# Designing a minibinder for a PepSY-like domain

The target is a beta-lactamase-inhibitor-like PepSY-like domain-containing protein from Pseudomonadota.

Target sequence: MRWIIAPMLIAATAACSPSTTPADNVEAPIANGILPAGPVTNTTHLAPDALAPELVALIERSVPGMVIGDVERKEREGRIYLDVEGKRPDGSDVELDVLQEGANWRLVEIQRDIAWDHAPAAVTAAARAAPGAFVPERVIESTQTDGSVIYELFAPGHADEPMMEVRLRGGKAEVLDARSPH

Starting binder: DDDDEEDRREARRVYRRIEDFFFDLIDLAEALGLDIDDVLQEYARFKRLVRNRYEYGPEGPEGFTAESLRALLAEFIADSPLLAALAARLLA

Predicted complex (target, then binder):
């Protein structure tokens, strides 16, 4: 059964301070082009050599030999989130996302292109057993904060959206519900 | 057509506000003493299912009309366990 999920209006309502906050922050629906009021996120780009040494060390531990290309920095009220894009030593694309937590950095996600035949056996077995199975032409591996890994499978000729996602968690693979194109 | 361009610009504004909104959710979770991992995982899901398709798809942003971008965003919102849980708490 597909999940029907409520609109994002909830978070805008929950962000309000009770005493001096304008009331319209709690009533800003997202649908129909009405946006919640809030602080602006500042987006800038950093040169790779501007990164703090402890962040460079985290990146190297997470993706050994990564050549950093673009670093997108999002900052809002002192909170810093970085999208670090680059190449692995084999020339394949990788993106590493981190959140600053005090003096430390927290790894949020690693996305990498992988060859289908390098995917874990549990993942390939689950994908082959699913209705509408196909041999993917592109696979993106996405490592999550809880240690689970999601594999996005792109069907031949359909580079614009994954036709299947498979989650590997605790050695078990689960095919997530397919997405219909809109 | 000027109306089509304005509609597309509005859809892009909604997209940008939704992406920025995840920082509001992190701030809220911390204020409530909640683990931010769920928010970070949902933001990662937004990047997989929305940002990657919209910004890095074969035609990039120009491959989307206002209607198709709104449909993409609506699908993401409809399938979000985090947003469903928050909605349930606020509507109770």

All structures and binding effects described here are computed predictions, not laboratory measurements.

## The first helix and the target's strands

Design 1 changes the binder's phenylalanine 23 to lysine and leucine 49 to asparagine. Phe23, in the first helix, rests against target Lys74, Arg76, Arg79 and Tyr81, while Leu49 grazes target Glu152 and Glu165. Predicted binding is sharply reduced, and no reliable complex emerges. Lysine probably suits this positive patch poorly, though either edit could be responsible.

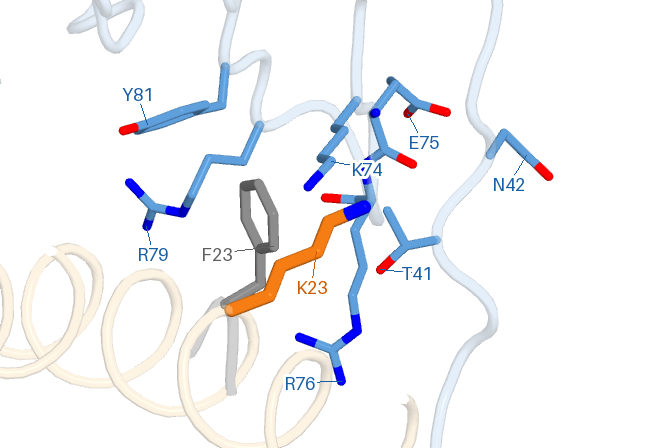
Phenylalanine 23 to lysine on the earlier pose, with the old side chain gray, the new one orange, and target residues including Lys74, Arg76 and Tyr81 blue. In every panel, a dashed line is a polar contact in that particular model; the text counts only contacts that most of the models share.

Design 2 takes isoleucine 26 to glutamate, aspartate 35 to glutamine and alanine 78 to leucine. Ile26 leans on target Arg79, Asp35 brushes target Arg106, and Ala78 has no stable contact. The result is a large reduction in predicted binding. With no trustworthy pose, the cause is unclear, but offering the arginine an opposite charge is not enough here.

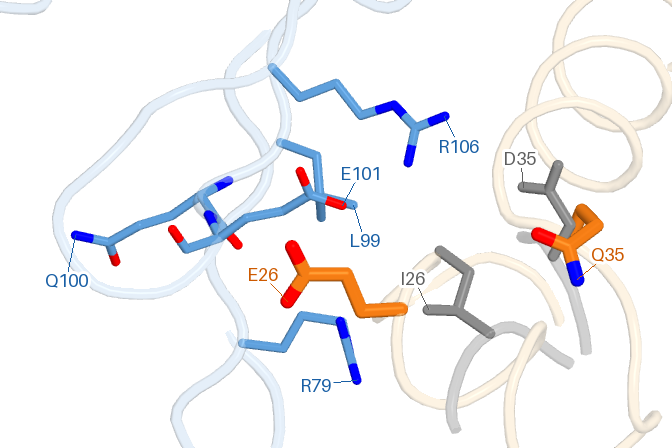
Isoleucine 26 to glutamate and aspartate 35 to glutamine on the earlier pose, near target Arg79 and Arg106.

Design 3 combines isoleucine 18 to leucine, phenylalanine 21 to isoleucine and aspartate 37 to isoleucine. Only Asp37 holds the target, through a salt bridge to Arg106. Predicted binding is reduced. The binder shifts, and Ile37 merely skims target Arg106 and Thr145, so the missing charge pair is a plausible cause.

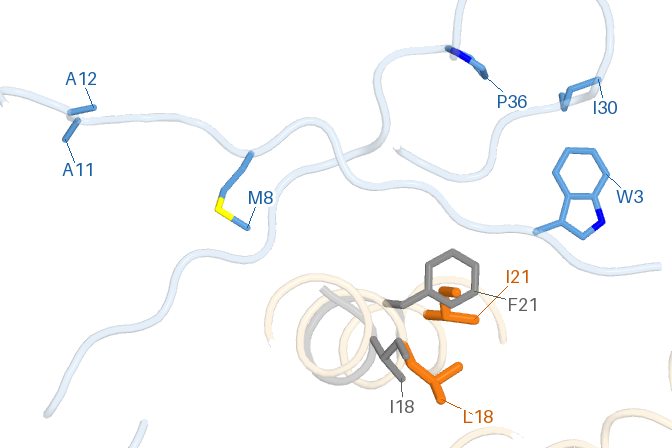
Phenylalanine 21 to isoleucine and isoleucine 18 to leucine, with target Trp3, Ile30 and Pro36.

## Outlying positions and the rim

Design 4 changes alanine 71 to isoleucine and glutamate 75 to aspartate in the third helix. Ala71 has no lasting contact, and Glu75 only grazes target Arg179. Predicted binding is essentially unchanged. Asp75 brushes target His182 instead, apparently trading one marginal contact for another.

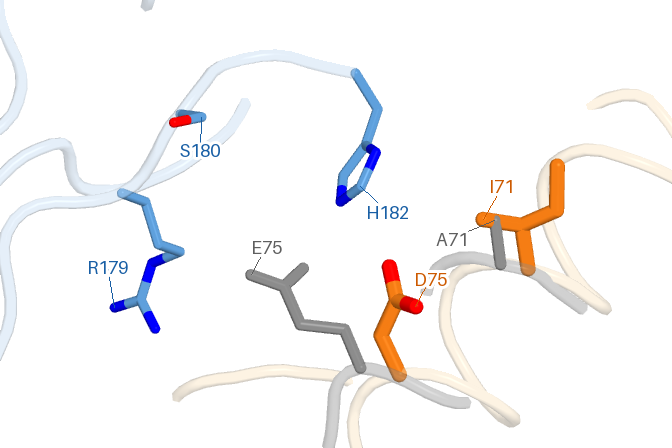
Glutamate 75 to aspartate and alanine 71 to isoleucine, near target Arg179 and His182.

Design 5 trims valine 14 to alanine and isoleucine 77 to valine, neither of which steadily touches the target. Predicted binding stays about level. The smaller residues make no contact either, which may explain the tolerance.

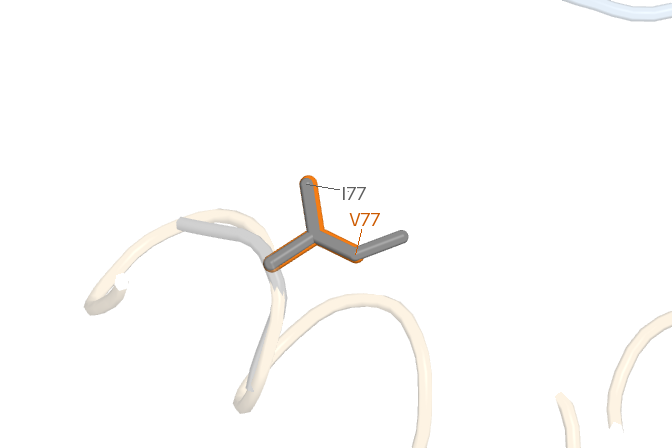
Isoleucine 77 to valine, with the old binder laid onto the new pose and no target residue close enough to draw.

Design 6 pairs valine 14 to leucine with aspartate 37 to glutamate. Val14 is off the interface, and Asp37 bridges to target Arg106. There is no real change in predicted binding. Glu37 keeps the bridge and adds a hydrogen bond to target Thr145. Alongside design 3, this suggests that charge matters more than length here.

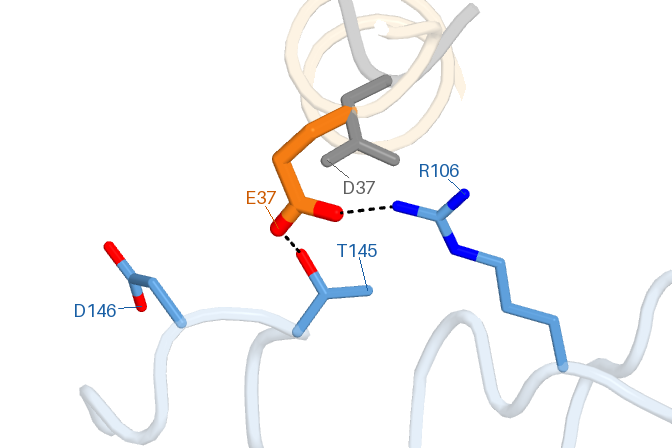
Aspartate 37 to glutamate, with target Arg106, Thr145 and Asp146.

Design 7 makes two edits, glutamate 30 to phenylalanine and tyrosine 56 to histidine. Glu30 forms a salt bridge with target Arg79, and Tyr56 hydrogen-bonds to target Glu85. Predicted binding is reduced. Phe30 lies against target Arg79, Leu99 and Glu101, but His56 loses contact, and the binder's Phe23 and Ile26 leave that arginine. The new packing seemingly cannot repay these losses.

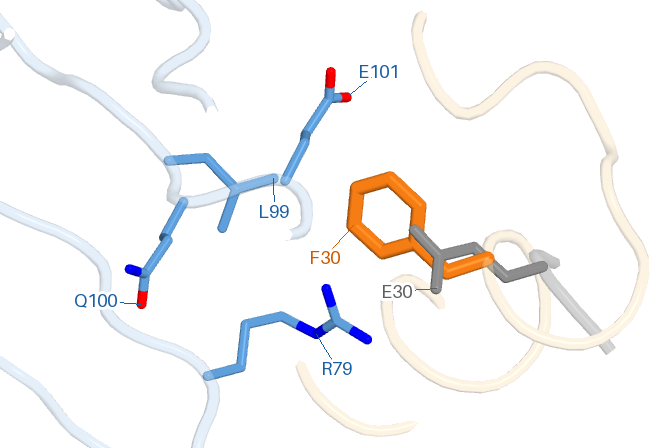
Glutamate 30 to phenylalanine, with target Arg79, Leu99 and Glu101.

Design 8 changes aspartate 7 to alanine and leucine 28 to isoleucine, both first-helix residues without steady target contacts. Predicted binding is improved, and this replaces the starting binder as the baseline. The pose moves, but neither new residue engages the target, so contacts do not explain the gain.

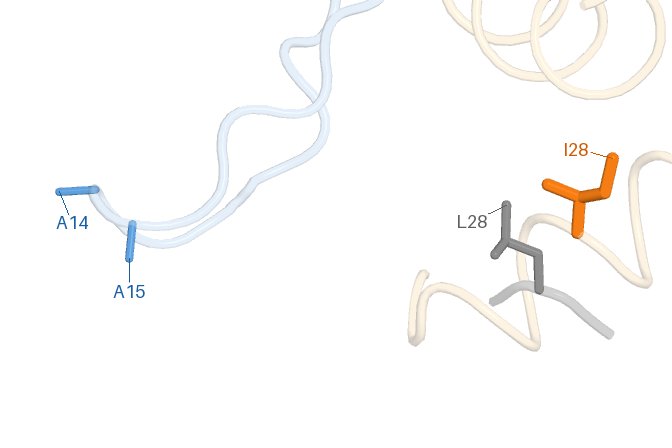
Leucine 28 to isoleucine, near target Ala14 and Ala15.

## The central face and its flanks

Design 9 enlarges two second-helix residues, leucine 40 to tryptophan and alanine 44 to leucine. Leu40 sits on target Leu99, Arg106 and Val108, and Ala44 on target Glu109. Predicted binding comes out reduced. Both new side chains reach target Tyr81, which the binder's Phe23 no longer touches. The added bulk may displace packing that already fits.

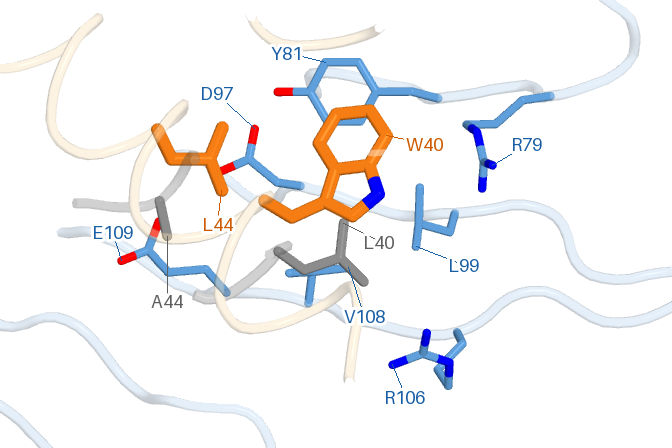
Leucine 40 to tryptophan and alanine 44 to leucine, with target Tyr81, Leu99 and Glu109.

Design 10 brings aspartate 20 to leucine, alanine 78 to tyrosine and alanine 84 to phenylalanine. In the baseline, Asp20 hydrogen-bonds to target Thr41 and, through backbone, to target Arg76, while neither alanine makes steady contact. Predicted binding is greatly reduced. Leu20 only rests against the threonine, and the binder's Asp27 loses its bridge to target Arg76. Lost polar anchoring is a likely cause, although the aromatics may contribute.

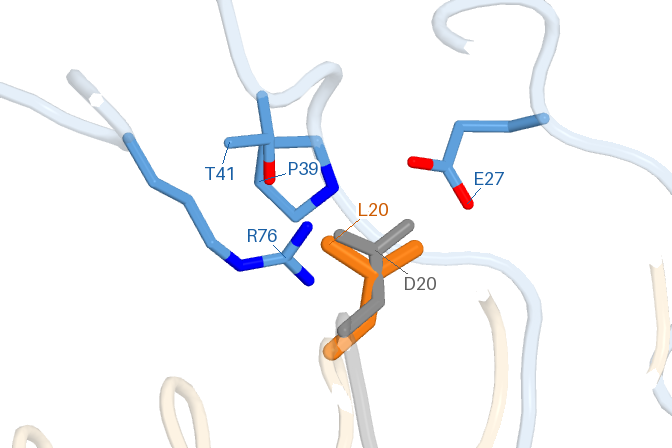
Aspartate 20 to leucine near target Thr41 and Arg76, with the old binder laid onto the new pose.

Design 11 changes tyrosine 15 to phenylalanine and glutamate 75 to aspartate. Tyr15 is off the interface, but Glu75 now forms a salt bridge with target Arg179. This reduces predicted binding. Asp75 makes no steady contact, and the binder's Asp27 again loses target Arg76. Shortening residue 75 may cost something only when there is a bridge to break, which would fit design 4.

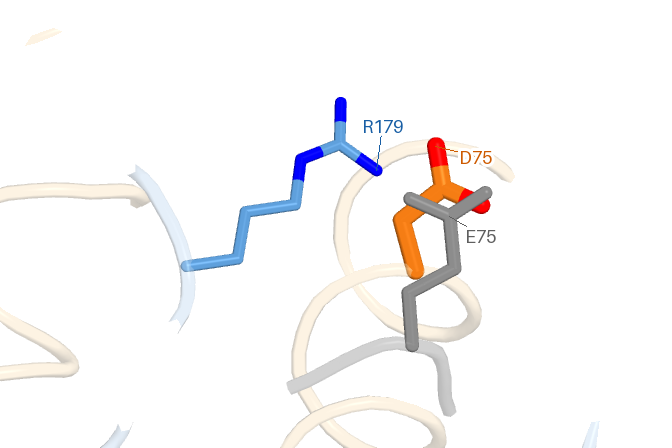
Glutamate 75 to aspartate beside target Arg179, with the old binder laid onto the new pose.

Design 12 takes aspartate 20 to histidine and leucine 40 to methionine. Asp20 bonds to target Thr41 and Arg76, and Leu40 covers target Leu99, Arg106 and Val108. Predicted binding is heavily reduced, leaving no dependable pose. Each position also features in an earlier loss, so either edit could be the cause.

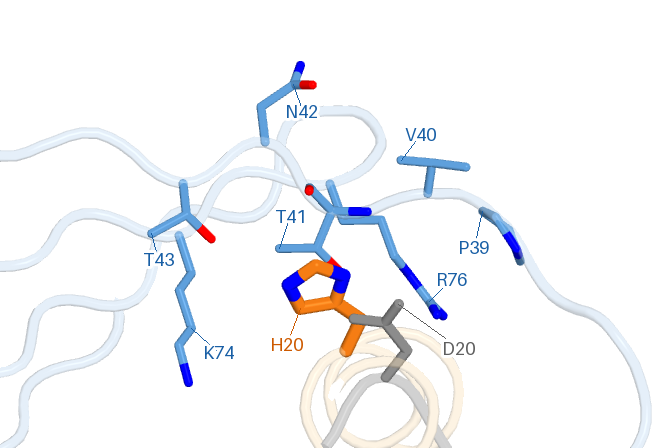
Aspartate 20 to histidine on the earlier pose, near target Thr41, Lys74 and Arg76.

Design 13 combines phenylalanine 23 to leucine with leucine 40 to glutamine. Phe23 contacts target Lys74, Arg76 and Tyr81, while Leu40 occupies the patch around target Leu99. Again predicted binding is much reduced, and the binder has no convincing placement. Removing a broad ring and putting an amide on a greasy patch probably weakens both helices' grip.

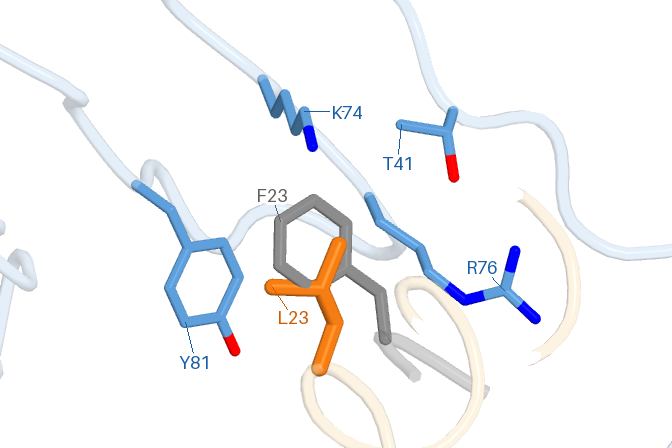
Phenylalanine 23 to leucine, with target Thr41, Lys74, Arg76 and Tyr81.

## The second helix and the target's loops

Design 14 changes glutamine 41 to glutamate and leucine 82 to glutamine. Gln41 hydrogen-bonds to target Thr145 and touches target Asp146, whereas Leu82 has no stable contact. Predicted binding is improved, and both edits enter the baseline. In a shifted pose, Glu41 bonds to the threonine's backbone as well as its side chain. A carboxylate accepts hydrogen bonds well, which may outweigh repulsion from target Asp146. The binder's Arg16 also gains a bridge to target Glu72.

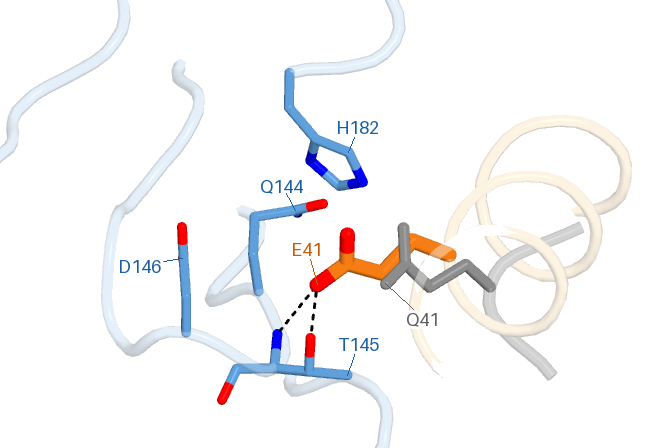
Glutamine 41 to glutamate, with target Gln144, Thr145 and Asp146.

Design 15 returns glutamate 41 to glutamine and changes leucine 73 to alanine. Glu41 grips target Thr145, and Leu73 now lies against target Ile30. Predicted binding is reduced. Gln41 lacks the backbone bond and Ala73 loses contact. This fits a preference for glutamate, but the lost hydrophobic packing could matter as much.

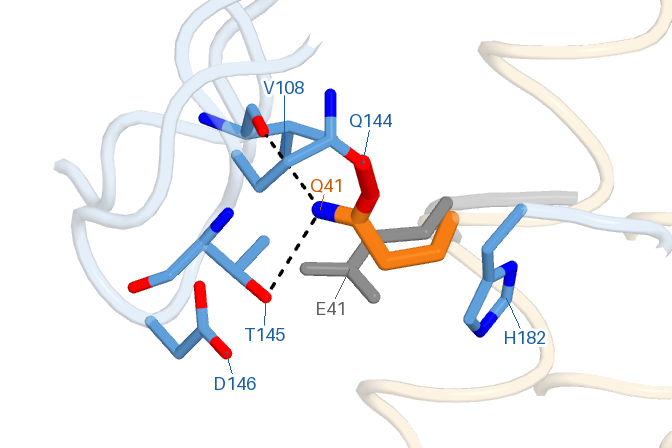
Glutamate 41 to glutamine, with target Gln144, Thr145 and Asp146.

Design 16 pairs asparagine 52 to valine with phenylalanine 64 to glycine. Asn52 hydrogen-bonds to target Arg138 and touches target Phe154 and Asp160, while Phe64 grazes target Ile5. Predicted binding is about the same. Val52 keeps the packing without the hydrogen bond, suggesting that this bond is dispensable or offset as the binder moves.

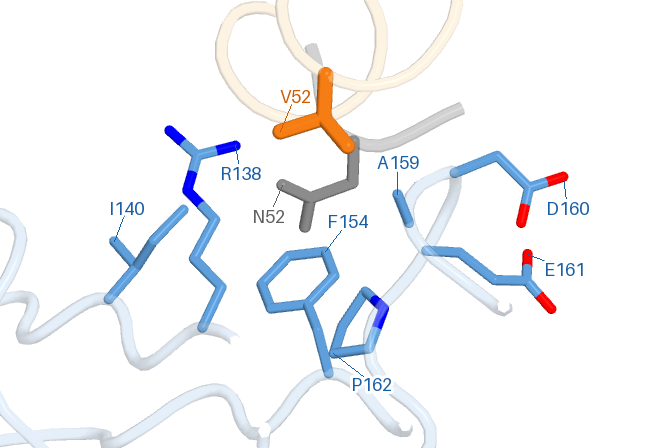
Asparagine 52 to valine, with target Arg138, Phe154 and Asp160.

Design 17 changes isoleucine 28 back to leucine, asparagine 52 to serine and leucine 72 to aspartate. Only Asn52 steadily contacts the target, at Arg138, Phe154 and Asp160. Predicted binding is improved, making this the baseline. Ser52 retains the first two contacts, while the binder's Leu49 gains target Glu161 and its Ala84 gains target Pro22. The smaller serine may allow closer seating, though no edit is isolated. Evidently the gains do not require isoleucine at 28.

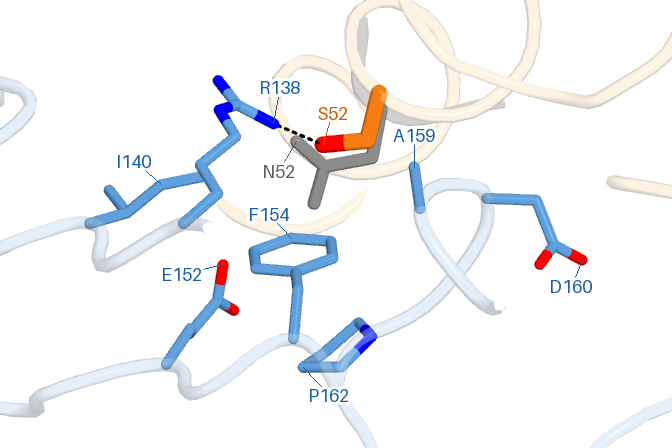
Asparagine 52 to serine, with target Arg138, Phe154 and Asp160.

Design 18 brings arginine 16 to aspartate, tyrosine 56 to tryptophan and leucine 91 to isoleucine. Arg16 bridges to target Glu72, Tyr56 lies on target Arg138 and Ala159, and Leu91 on target Val26, Ile30 and Pro36. Predicted binding is strongly reduced. Asp16 loses the bridge, Trp56 only brushes target Glu85, and Ile91 lets go of the proline. Losses at separate sites probably add up.

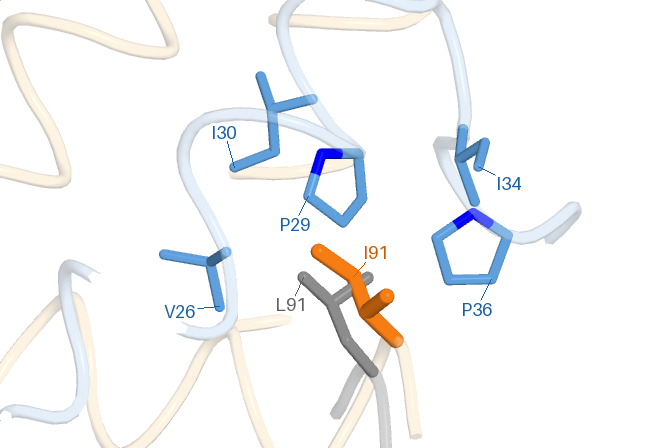
Leucine 91 to isoleucine, with target Val26, Ile30 and Pro36.

## The whole interface

Design 17 is the best overall, with a confidently modelled interface and predicted binding greatly improved over the start. It carries aspartate 7 to alanine, glutamine 41 to glutamate, asparagine 52 to serine, leucine 72 to aspartate and leucine 82 to glutamine.

Final sequence: DDDDEEARREARRVYRRIEDFFFDLIDLAEALGLDIDDVLEEYARFKRLVRSRYEYGPEGPEGFTAESLRADLAEFIADSPQLAALAARLLA

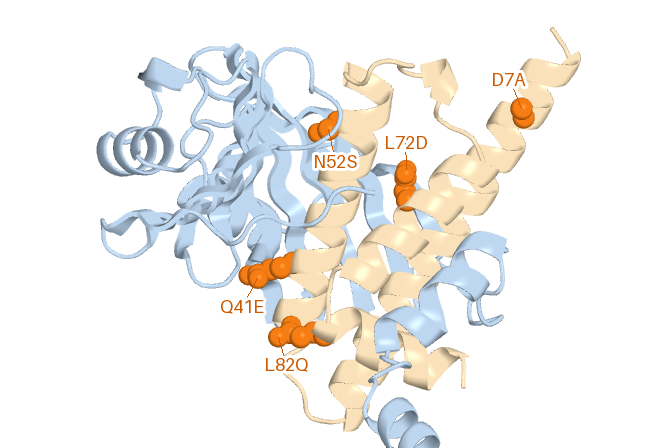
The final complex, with the target pale blue, the binder pale orange and the side chains that differ from the start as orange spheres.

Since edits always come in groups, preferences at single positions are inferences. At the center, the predictions favor an aromatic Phe23 against target Lys74, Arg76 and Tyr81, and a medium-sized hydrophobic Leu40 on target Leu99 and Val108, with a small Ala44 nearby.

Around this center they favor acidic binder residues: Asp20 for target Thr41, Asp24, Asp27 and Glu30 for target Arg76 and Arg79, either acid at 37 for target Arg106, and Glu41 for target Thr145. The binder's Lys47, Arg48, Arg51 and Arg53, never edited, meet the target's acidic residues, and its Arg16 pairs with target Glu72. A small polar Ser52 and Tyr56 suit target Arg138, while the binder's Leu73 and Leu91 cover the hydrophobic patch around target Ile30.

The predictions argue against replacing Asp20, Phe23 or Leu40, adding bulk at the center, or trading established salt bridges and hydrogen bonds for hydrophobic contact.